The target was a DUF1150 family protein from Pseudomonadota.

Target sequence: MQRNKVHHVYTVERVVRDLGVSEALIQELTLGLEPEDGVIWVYGANDDDGILAFTDEGIEEVELLLEEYHRVSPSKA

Starting minibinder sequence: PLPPGHVPVGSDDNVDDVYVYRDLVLAAFDSGRYEVLVYRSMAVYRANTEKELLRILRMFTDDAEEVFRDFLKGQ

Folding the sequences together gives this model.
Amino acid sequence: MQRNKVHHVYTVERVVRDLGVSEALIQELTLGLEPEDGVIWVYGANDDDGILAFTDEGIEEVELLLEEYHRVSPSKA
Amino acid sequence: PLPPGHVPVGSDDNVDDVYVYRDLVLAAFDSGRYEVLVYRSMAVYRANTEKELLRILRMFTDDAEEVFRDFLKGQ
Repeated sequence: MQRNKVHHVYTVERVVRDLGVSEALIQELTLGLEPEDGVIWVYGANDDDGILAFTDEGIEEVELLLEEYHRVSPSKA
Repeated sequence: PLPPGHVPVGSDDNVDDVYVYRDLVLAAFDSGRYEVLVYRSMAVYRANTEKELLRILRMFTDDAEEVFRDFLKGQ
């Protein structure tokens, strides 16, 4: 039983840049996800709200949710 | 206690990447600087270079070179 523990976590701002989708859409799609799905909150000393972030598994889930979103609504964006 | 799926950092301004290894939390910033938070003490160590980062990691883990390499792959 090696590791199921997360090492890398990427902030939603990084994911927005990498995937080219709005932060609002990512937040909407991931609203119901749990930490075991790869959703992580990063907290600084003076920040009560935290920063939404994702593991590799979380990014993979976002990509799957985006694919389903576009399949149901194949608009010409 | 923090809820599941929560990770502390020293500073969250312009954080791109966070890396968790046991009780160490490494952060990389847009500026190309780094921080290491030692969770047990909540102490924060700042590094302006990769060499400084590795030196800090060696203070807290025997796995420093592996952690260093693995963290920097995400950069």

All structures and binding effects described here were predicted by computation, and none was measured.

## Mutant 1: V15D

Binder loop residue V15 rested against target T11 and shared a backbone hydrogen bond with it. With aspartate there, predicted binding was weaker, and the starting design remained the current lead. The mutant could not be placed reliably on the target. A likely cause was the cost of partly burying a charge where a nonpolar side chain had been.

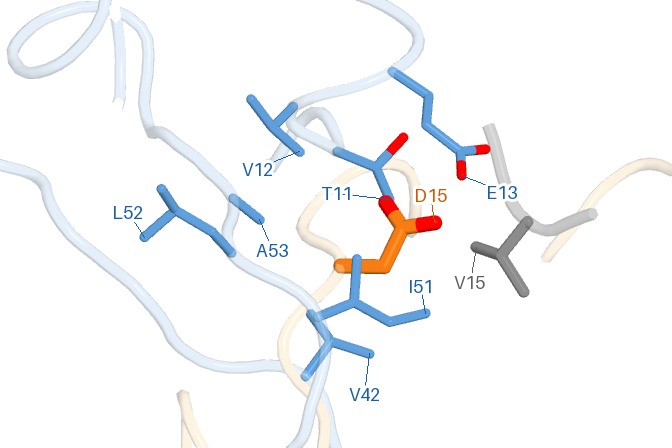
V15D overlaid on the earlier design's pose, with the old side chain in gray, the new one in orange and target residues, including T11, E13 and V42, in blue. These views use one predicted model apiece and draw its polar contacts as dashes; the text counts only contacts that most of the models share.

## Mutant 2: V15Y

The same valine beside target T11 was changed to tyrosine. Predicted binding was about the same, and valine was retained. Tyrosine kept the backbone hydrogen bond but no longer packed against T11, suggesting that the position could accept an uncharged side chain of quite different shape.

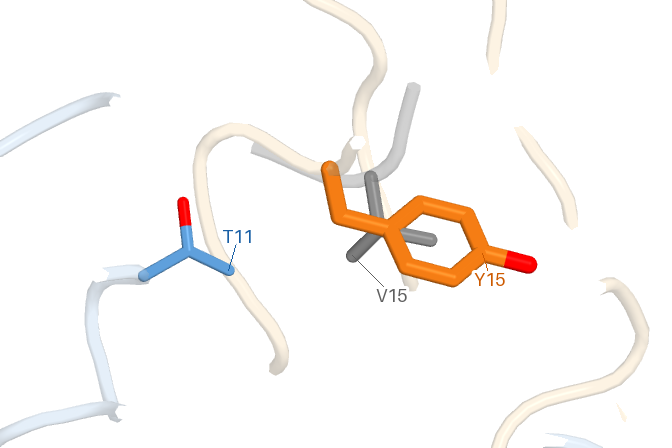
V15Y beside target T11.

## Mutant 3: R22Y

Tyrosine replaced binder R22, a loop residue that only grazed target R3. The mutant matched the current lead in silico and was not kept. The new ring found no lasting partner on the target, so this position probably contributed little with either side chain.

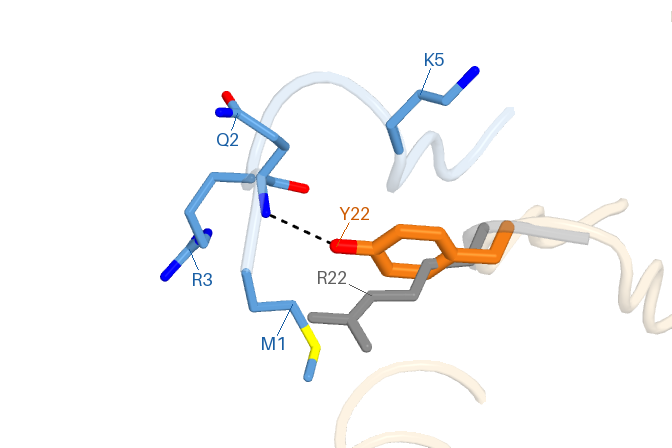
R22Y with target M1, Q2, R3 and K5.

## Mutant 4: V7I

In the binder's first strand, V7 lay against target I40 and formed backbone hydrogen bonds with target W41 and Y43. Isoleucine lengthened the side chain by one carbon. Predicted binding was far stronger, and this mutant became the current lead.

I7 preserved those contacts and also reached target V9. Elsewhere, binder D17 gained packing and a hydrogen bond with target H8, while binder D70 lost its bond to that histidine. The extra carbon probably filled a hydrophobic space between target V9 and I40 while retaining the beta-branching that suits a strand.

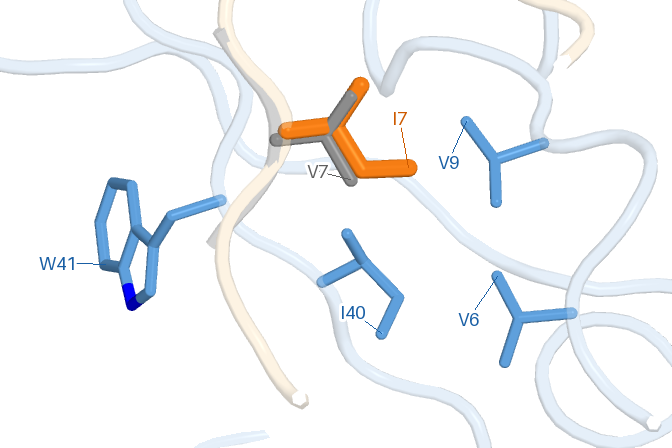
V7I among target V6, V9, I40 and W41.

## Mutant 5: N14D

Binder loop residue N14, in marginal contact with target E13, was changed to aspartate. Predicted binding was essentially unchanged, so asparagine stayed. The substitution set a negative charge near the acidic E13, but solvent or loop flexibility may have softened the repulsion.

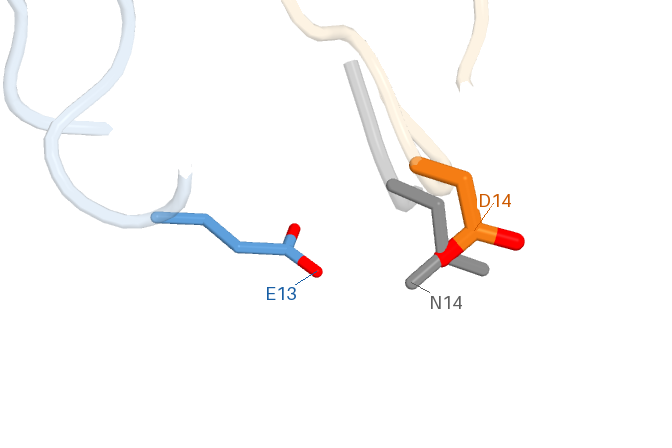
N14D next to target E13.

## Mutant 6: Y19F

Y19, in the binder's second strand, packed against target H7 and H8. Substituting phenylalanine removed only its hydroxyl group. The mutant underperformed the current lead by a wide margin in silico and was dropped.

The ring still met both histidines and added target V6, so its own contacts did not explain the loss. Binder D17, however, lost its packing against target H8 and its salt bridge with target R14. The hydroxyl may have helped position this stretch of the interface.

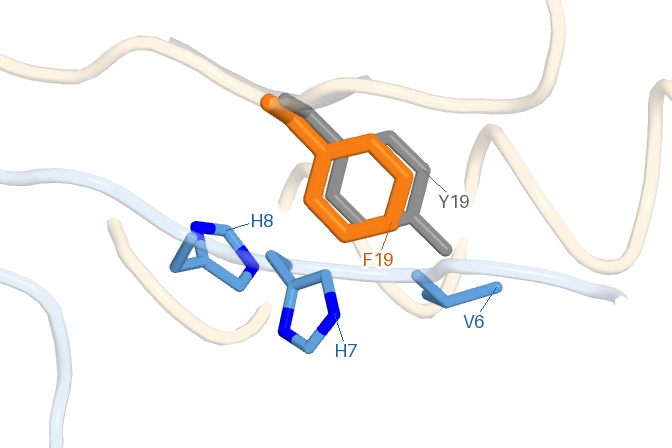
Y19F with target V6, H7 and H8.

## Mutant 7: D30F

Phenylalanine was introduced at binder D30, a loop residue with no persistent target contact. The mutant outperformed the current lead in silico and replaced it, carrying both V7I and D30F forward.

F30 lay against E13, R14 and R17 on a target helix, and the salt bridge from binder D16 moved from target R17 to R14. Glutamate and arginine have nonpolar stems beneath their charged tips, and covering these with a ring plausibly extended the interface.

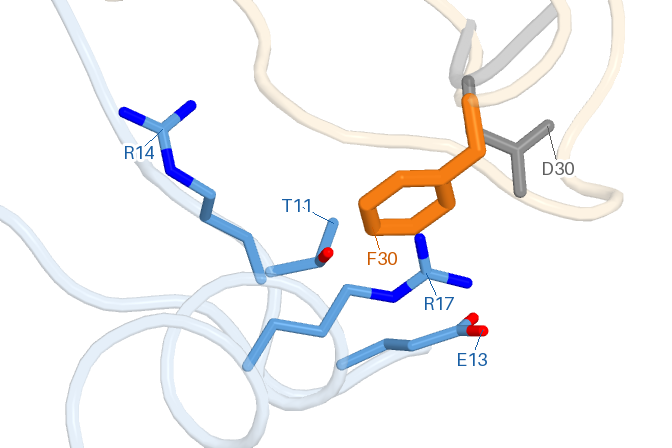
D30F with target T11, E13, R14 and R17.

## Mutant 8: G5L

Binder G5, in the loop before the first strand, formed a backbone hydrogen bond with target W41. Replacing it with leucine made predicted binding far weaker, and glycine was retained. No dependable bound arrangement emerged. The position may have lacked room for a side chain, or required a backbone conformation that glycine adopts more easily.

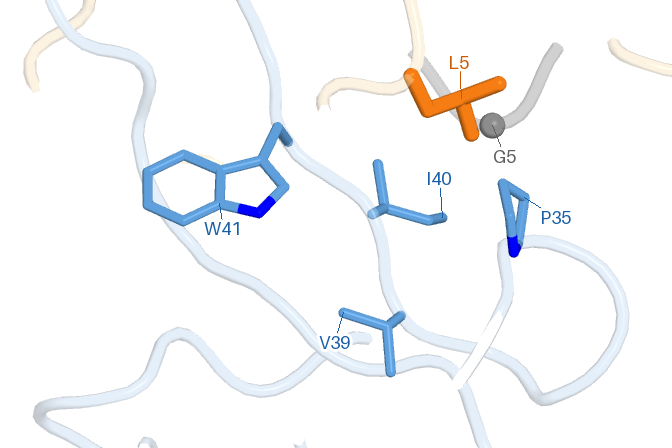
G5L with target P35, V39, I40 and W41.

## Mutant 9: I7F

Binder I7, which touched target V9 and I40 and paired with the backbone of target W41 and Y43, was changed to phenylalanine. In silico, the mutant greatly underperformed the current lead and was discarded. Its position on the target was too uncertain to assign contacts. The rigid ring was probably too bulky for the space that isoleucine occupied.

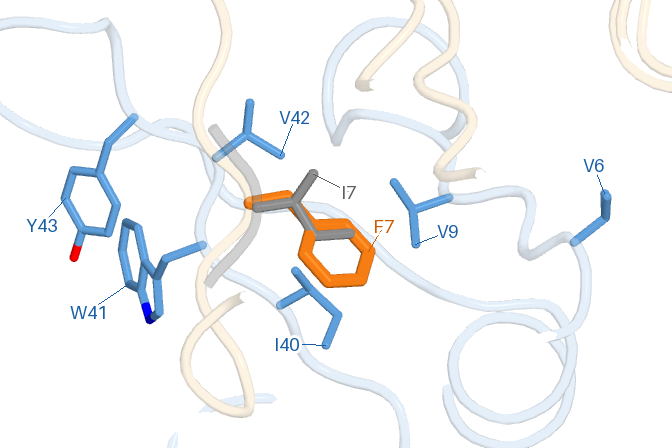
I7F among target residues including V9, I40, W41 and Y43.

## Mutant 10: H6N

In the current lead, first-strand residue H6 lay against the aromatic target residues W41 and Y43. With asparagine in its place, predicted binding was much weaker, so histidine stayed.

N6 touched Y43 but not W41, and binder D17 lost its hydrogen bond and packing with target H8. The small amide apparently could not span both aromatic side chains as the histidine ring had.

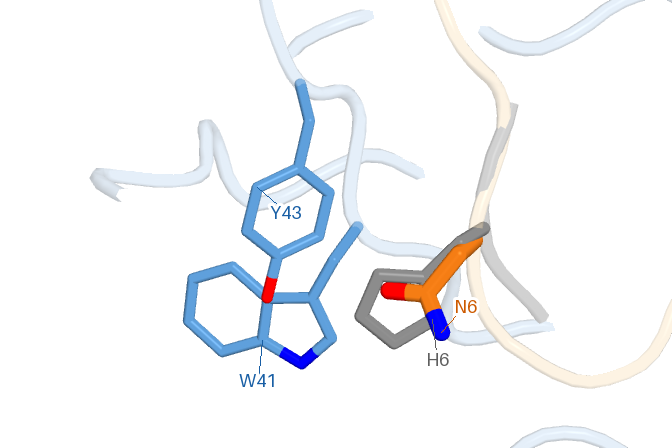
H6N beside target W41 and Y43.

## Mutant 11: I7M

Methionine, flexible and unbranched, replaced binder I7 at its contact with target V9 and I40. Predicted binding was far weaker, and the current lead kept isoleucine.

M7 had the same packing partners and backbone hydrogen bonds, although binder D17 no longer packed against target H8. These contacts hardly accounted for so large a loss. Taken with valine and phenylalanine, the result suggested that the site favored both the size and the branched shape of isoleucine.

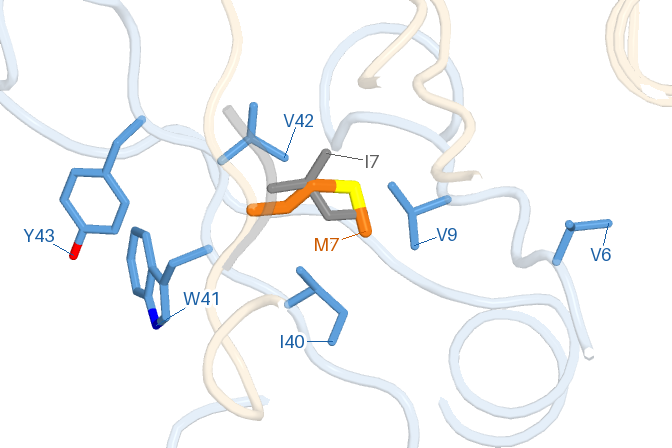
I7M with target residues including V9, I40, W41 and Y43.

## Mutant 12: D17S

D17, in the binder's second strand, hydrogen-bonded to target H8 and packed against both H8 and Y10. The serine mutant underperformed in silico and was set aside.

S17 retained only the contact with Y10, and binder D12 shifted from target G44 and I51 to N46. Serine was probably too short to cover H8 and Y10 together.

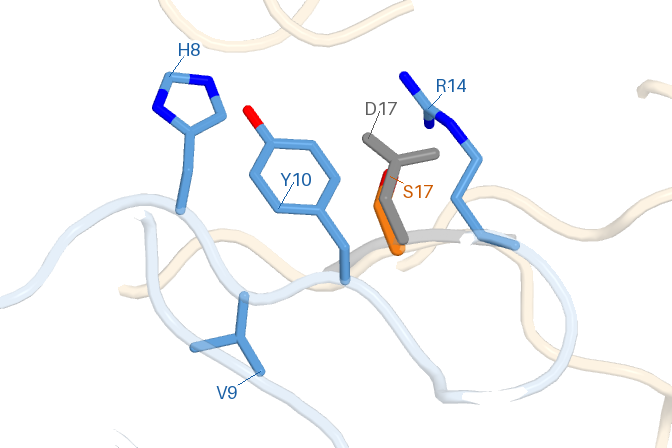
D17S with target H8, V9, Y10 and R14.

## Mutant 13: V18I

Binder V18 paired its second-strand backbone with target V9 and directed its side chain at target V42. Enlarging it to isoleucine left predicted binding much weaker, and the substitution was rejected.

I18 kept both interactions, and binder G10 gained a backbone hydrogen bond with target A45, but binder D17 lost its contacts with target H8. The site may already have been full, so that an extra carbon disturbed the neighboring residue. The same valine-to-isoleucine change thus had opposite predicted effects at binder positions 7 and 18.

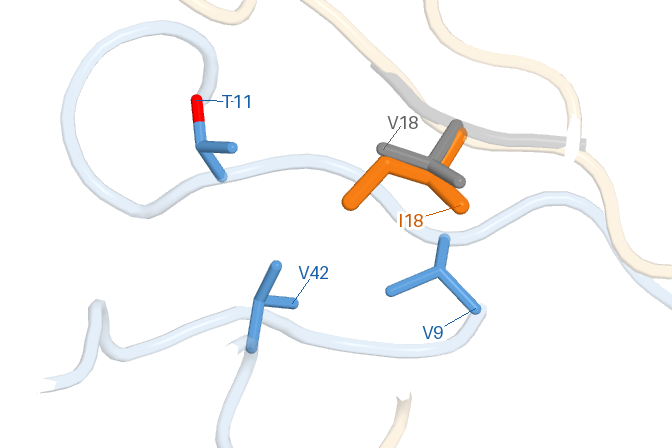
V18I with target V9, T11 and V42.

## Mutant 14: D12A

Binder loop residue D12 contacted target G44 and I51, and in the starting design it had also lain near target D47. It was shortened to alanine. Predicted binding was stronger, and D12A joined V7I and D30F in the current lead.

A12 rested against target Y43 instead, and binder V18 gained packing with target V9. Removing a carboxylate from a partly nonpolar surface near an acidic target loop may have reduced both charge repulsion and the cost of shedding water.

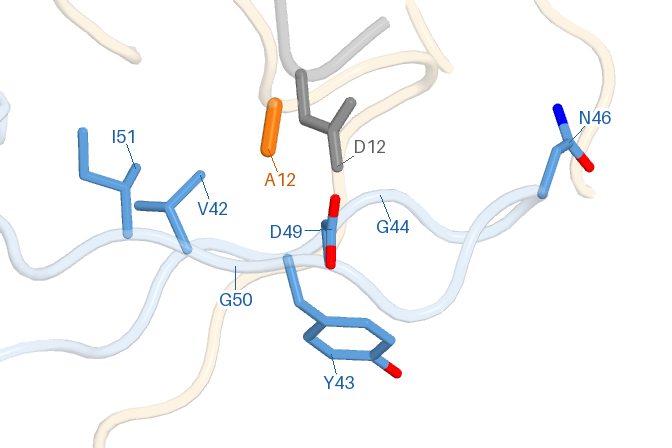
D12A with target residues including Y43, G44, D49 and I51.

## Mutant 15: D17F

Phenylalanine replaced binder D17, which had packed against target H8 and Y10 and hydrogen-bonded to H8. The mutant performed on a par with the current lead in silico and was not adopted.

F17 lost the hydrogen bond but still covered both residues, while binder D70 and F71 gained backbone hydrogen bonds to target H8. Set against the serine result, this suggested that reaching both target side chains mattered more than carrying a charge.

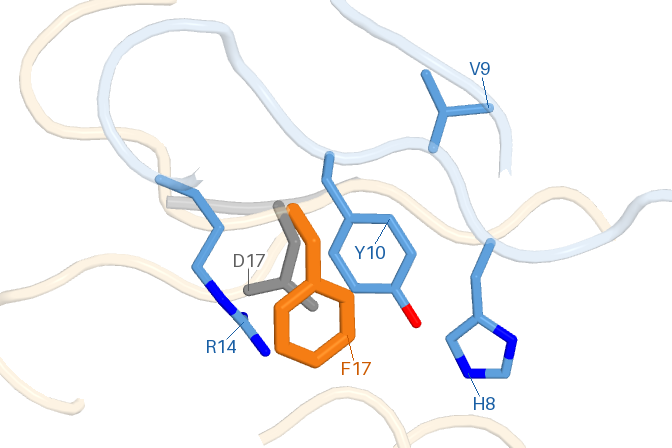
D17F beside target H8, V9, Y10 and R14.

## Mutant 16: D13K

Binder D13, a loop residue without a stable target contact, was changed to lysine. Reversing the charge made no appreciable difference to predicted binding, and aspartate was retained. K13 only brushed target D49, probably too loosely for the opposite charges to form a useful salt bridge.

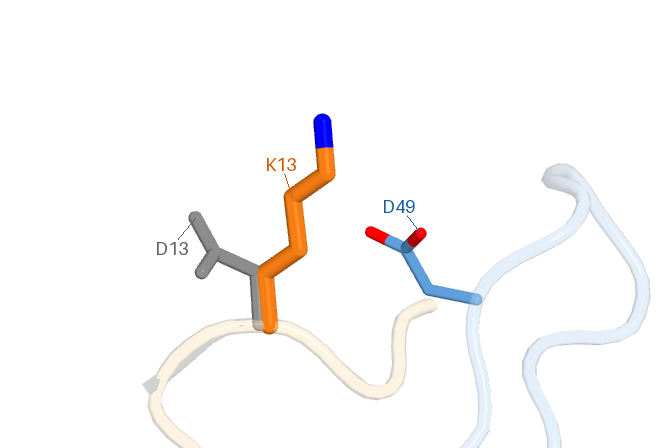
D13K with target D49.

## Mutant 17: A12L

Leucine was substituted for binder A12, which touched target Y43. Predicted binding stayed about level, leaving the current lead in place.

L12 spread across target V42, Y43, G44, D49 and G50, yet the broader contact brought no computed advantage. This was consistent with the earlier gain at this position arising mainly from removal of the aspartate.

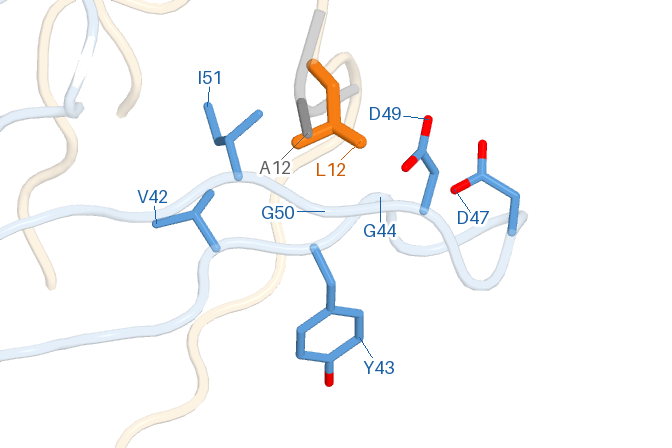
A12L among target residues including V42, Y43, G44, D49 and G50.

## Overall design and target preferences

The best design was mutant 14, which combined V7I, D30F and D12A. It far outperformed the starting design in silico, and its interface was predicted with confidence.

Final minibinder sequence: PLPPGHIPVGSADNVDDVYVYRDLVLAAFFSGRYEVLVYRSMAVYRANTEKELLRILRMFTDDAEEVFRDFLKGQ

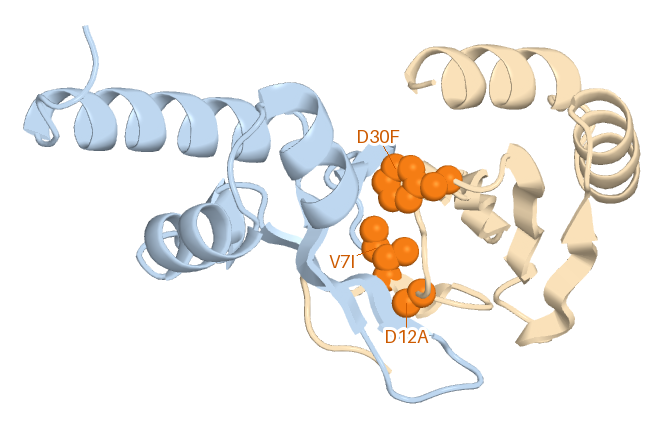
The final complex, with the target in pale blue, the binder in pale orange and the side chains introduced by V7I, D12A and D30F as orange spheres.

The predictions favored a binder that paired its backbone with two target segments. Binder G5, I7 and V9 hydrogen-bonded along target W41, Y43 and A45, while binder D16, V18 and V20 ran along target T11, V9 and H7.

Within this framework, the preferred binder side chains were specific: glycine at position 5, histidine at 6 against target W41 and Y43, isoleucine at 7 against target V9 and I40, valine at 18 against target V42, and tyrosine at 19 against target H7 and H8. Position 17 accepted aspartate or phenylalanine, both of which reached target H8 and Y10. In the binder's loops, the predictions favored phenylalanine at 30 against the target helix, a nonpolar residue at 12 and an uncharged one at 15. The substitutions tested at peripheral positions 13, 14 and 22 made little difference.

The changes to avoid, as judged by predicted binding, were added bulk at binder positions 5 and 18, an aromatic or unbranched side chain at 7, smaller polar residues at 6 and 17, loss of the hydroxyl at 19, and aspartate at 12 or 15.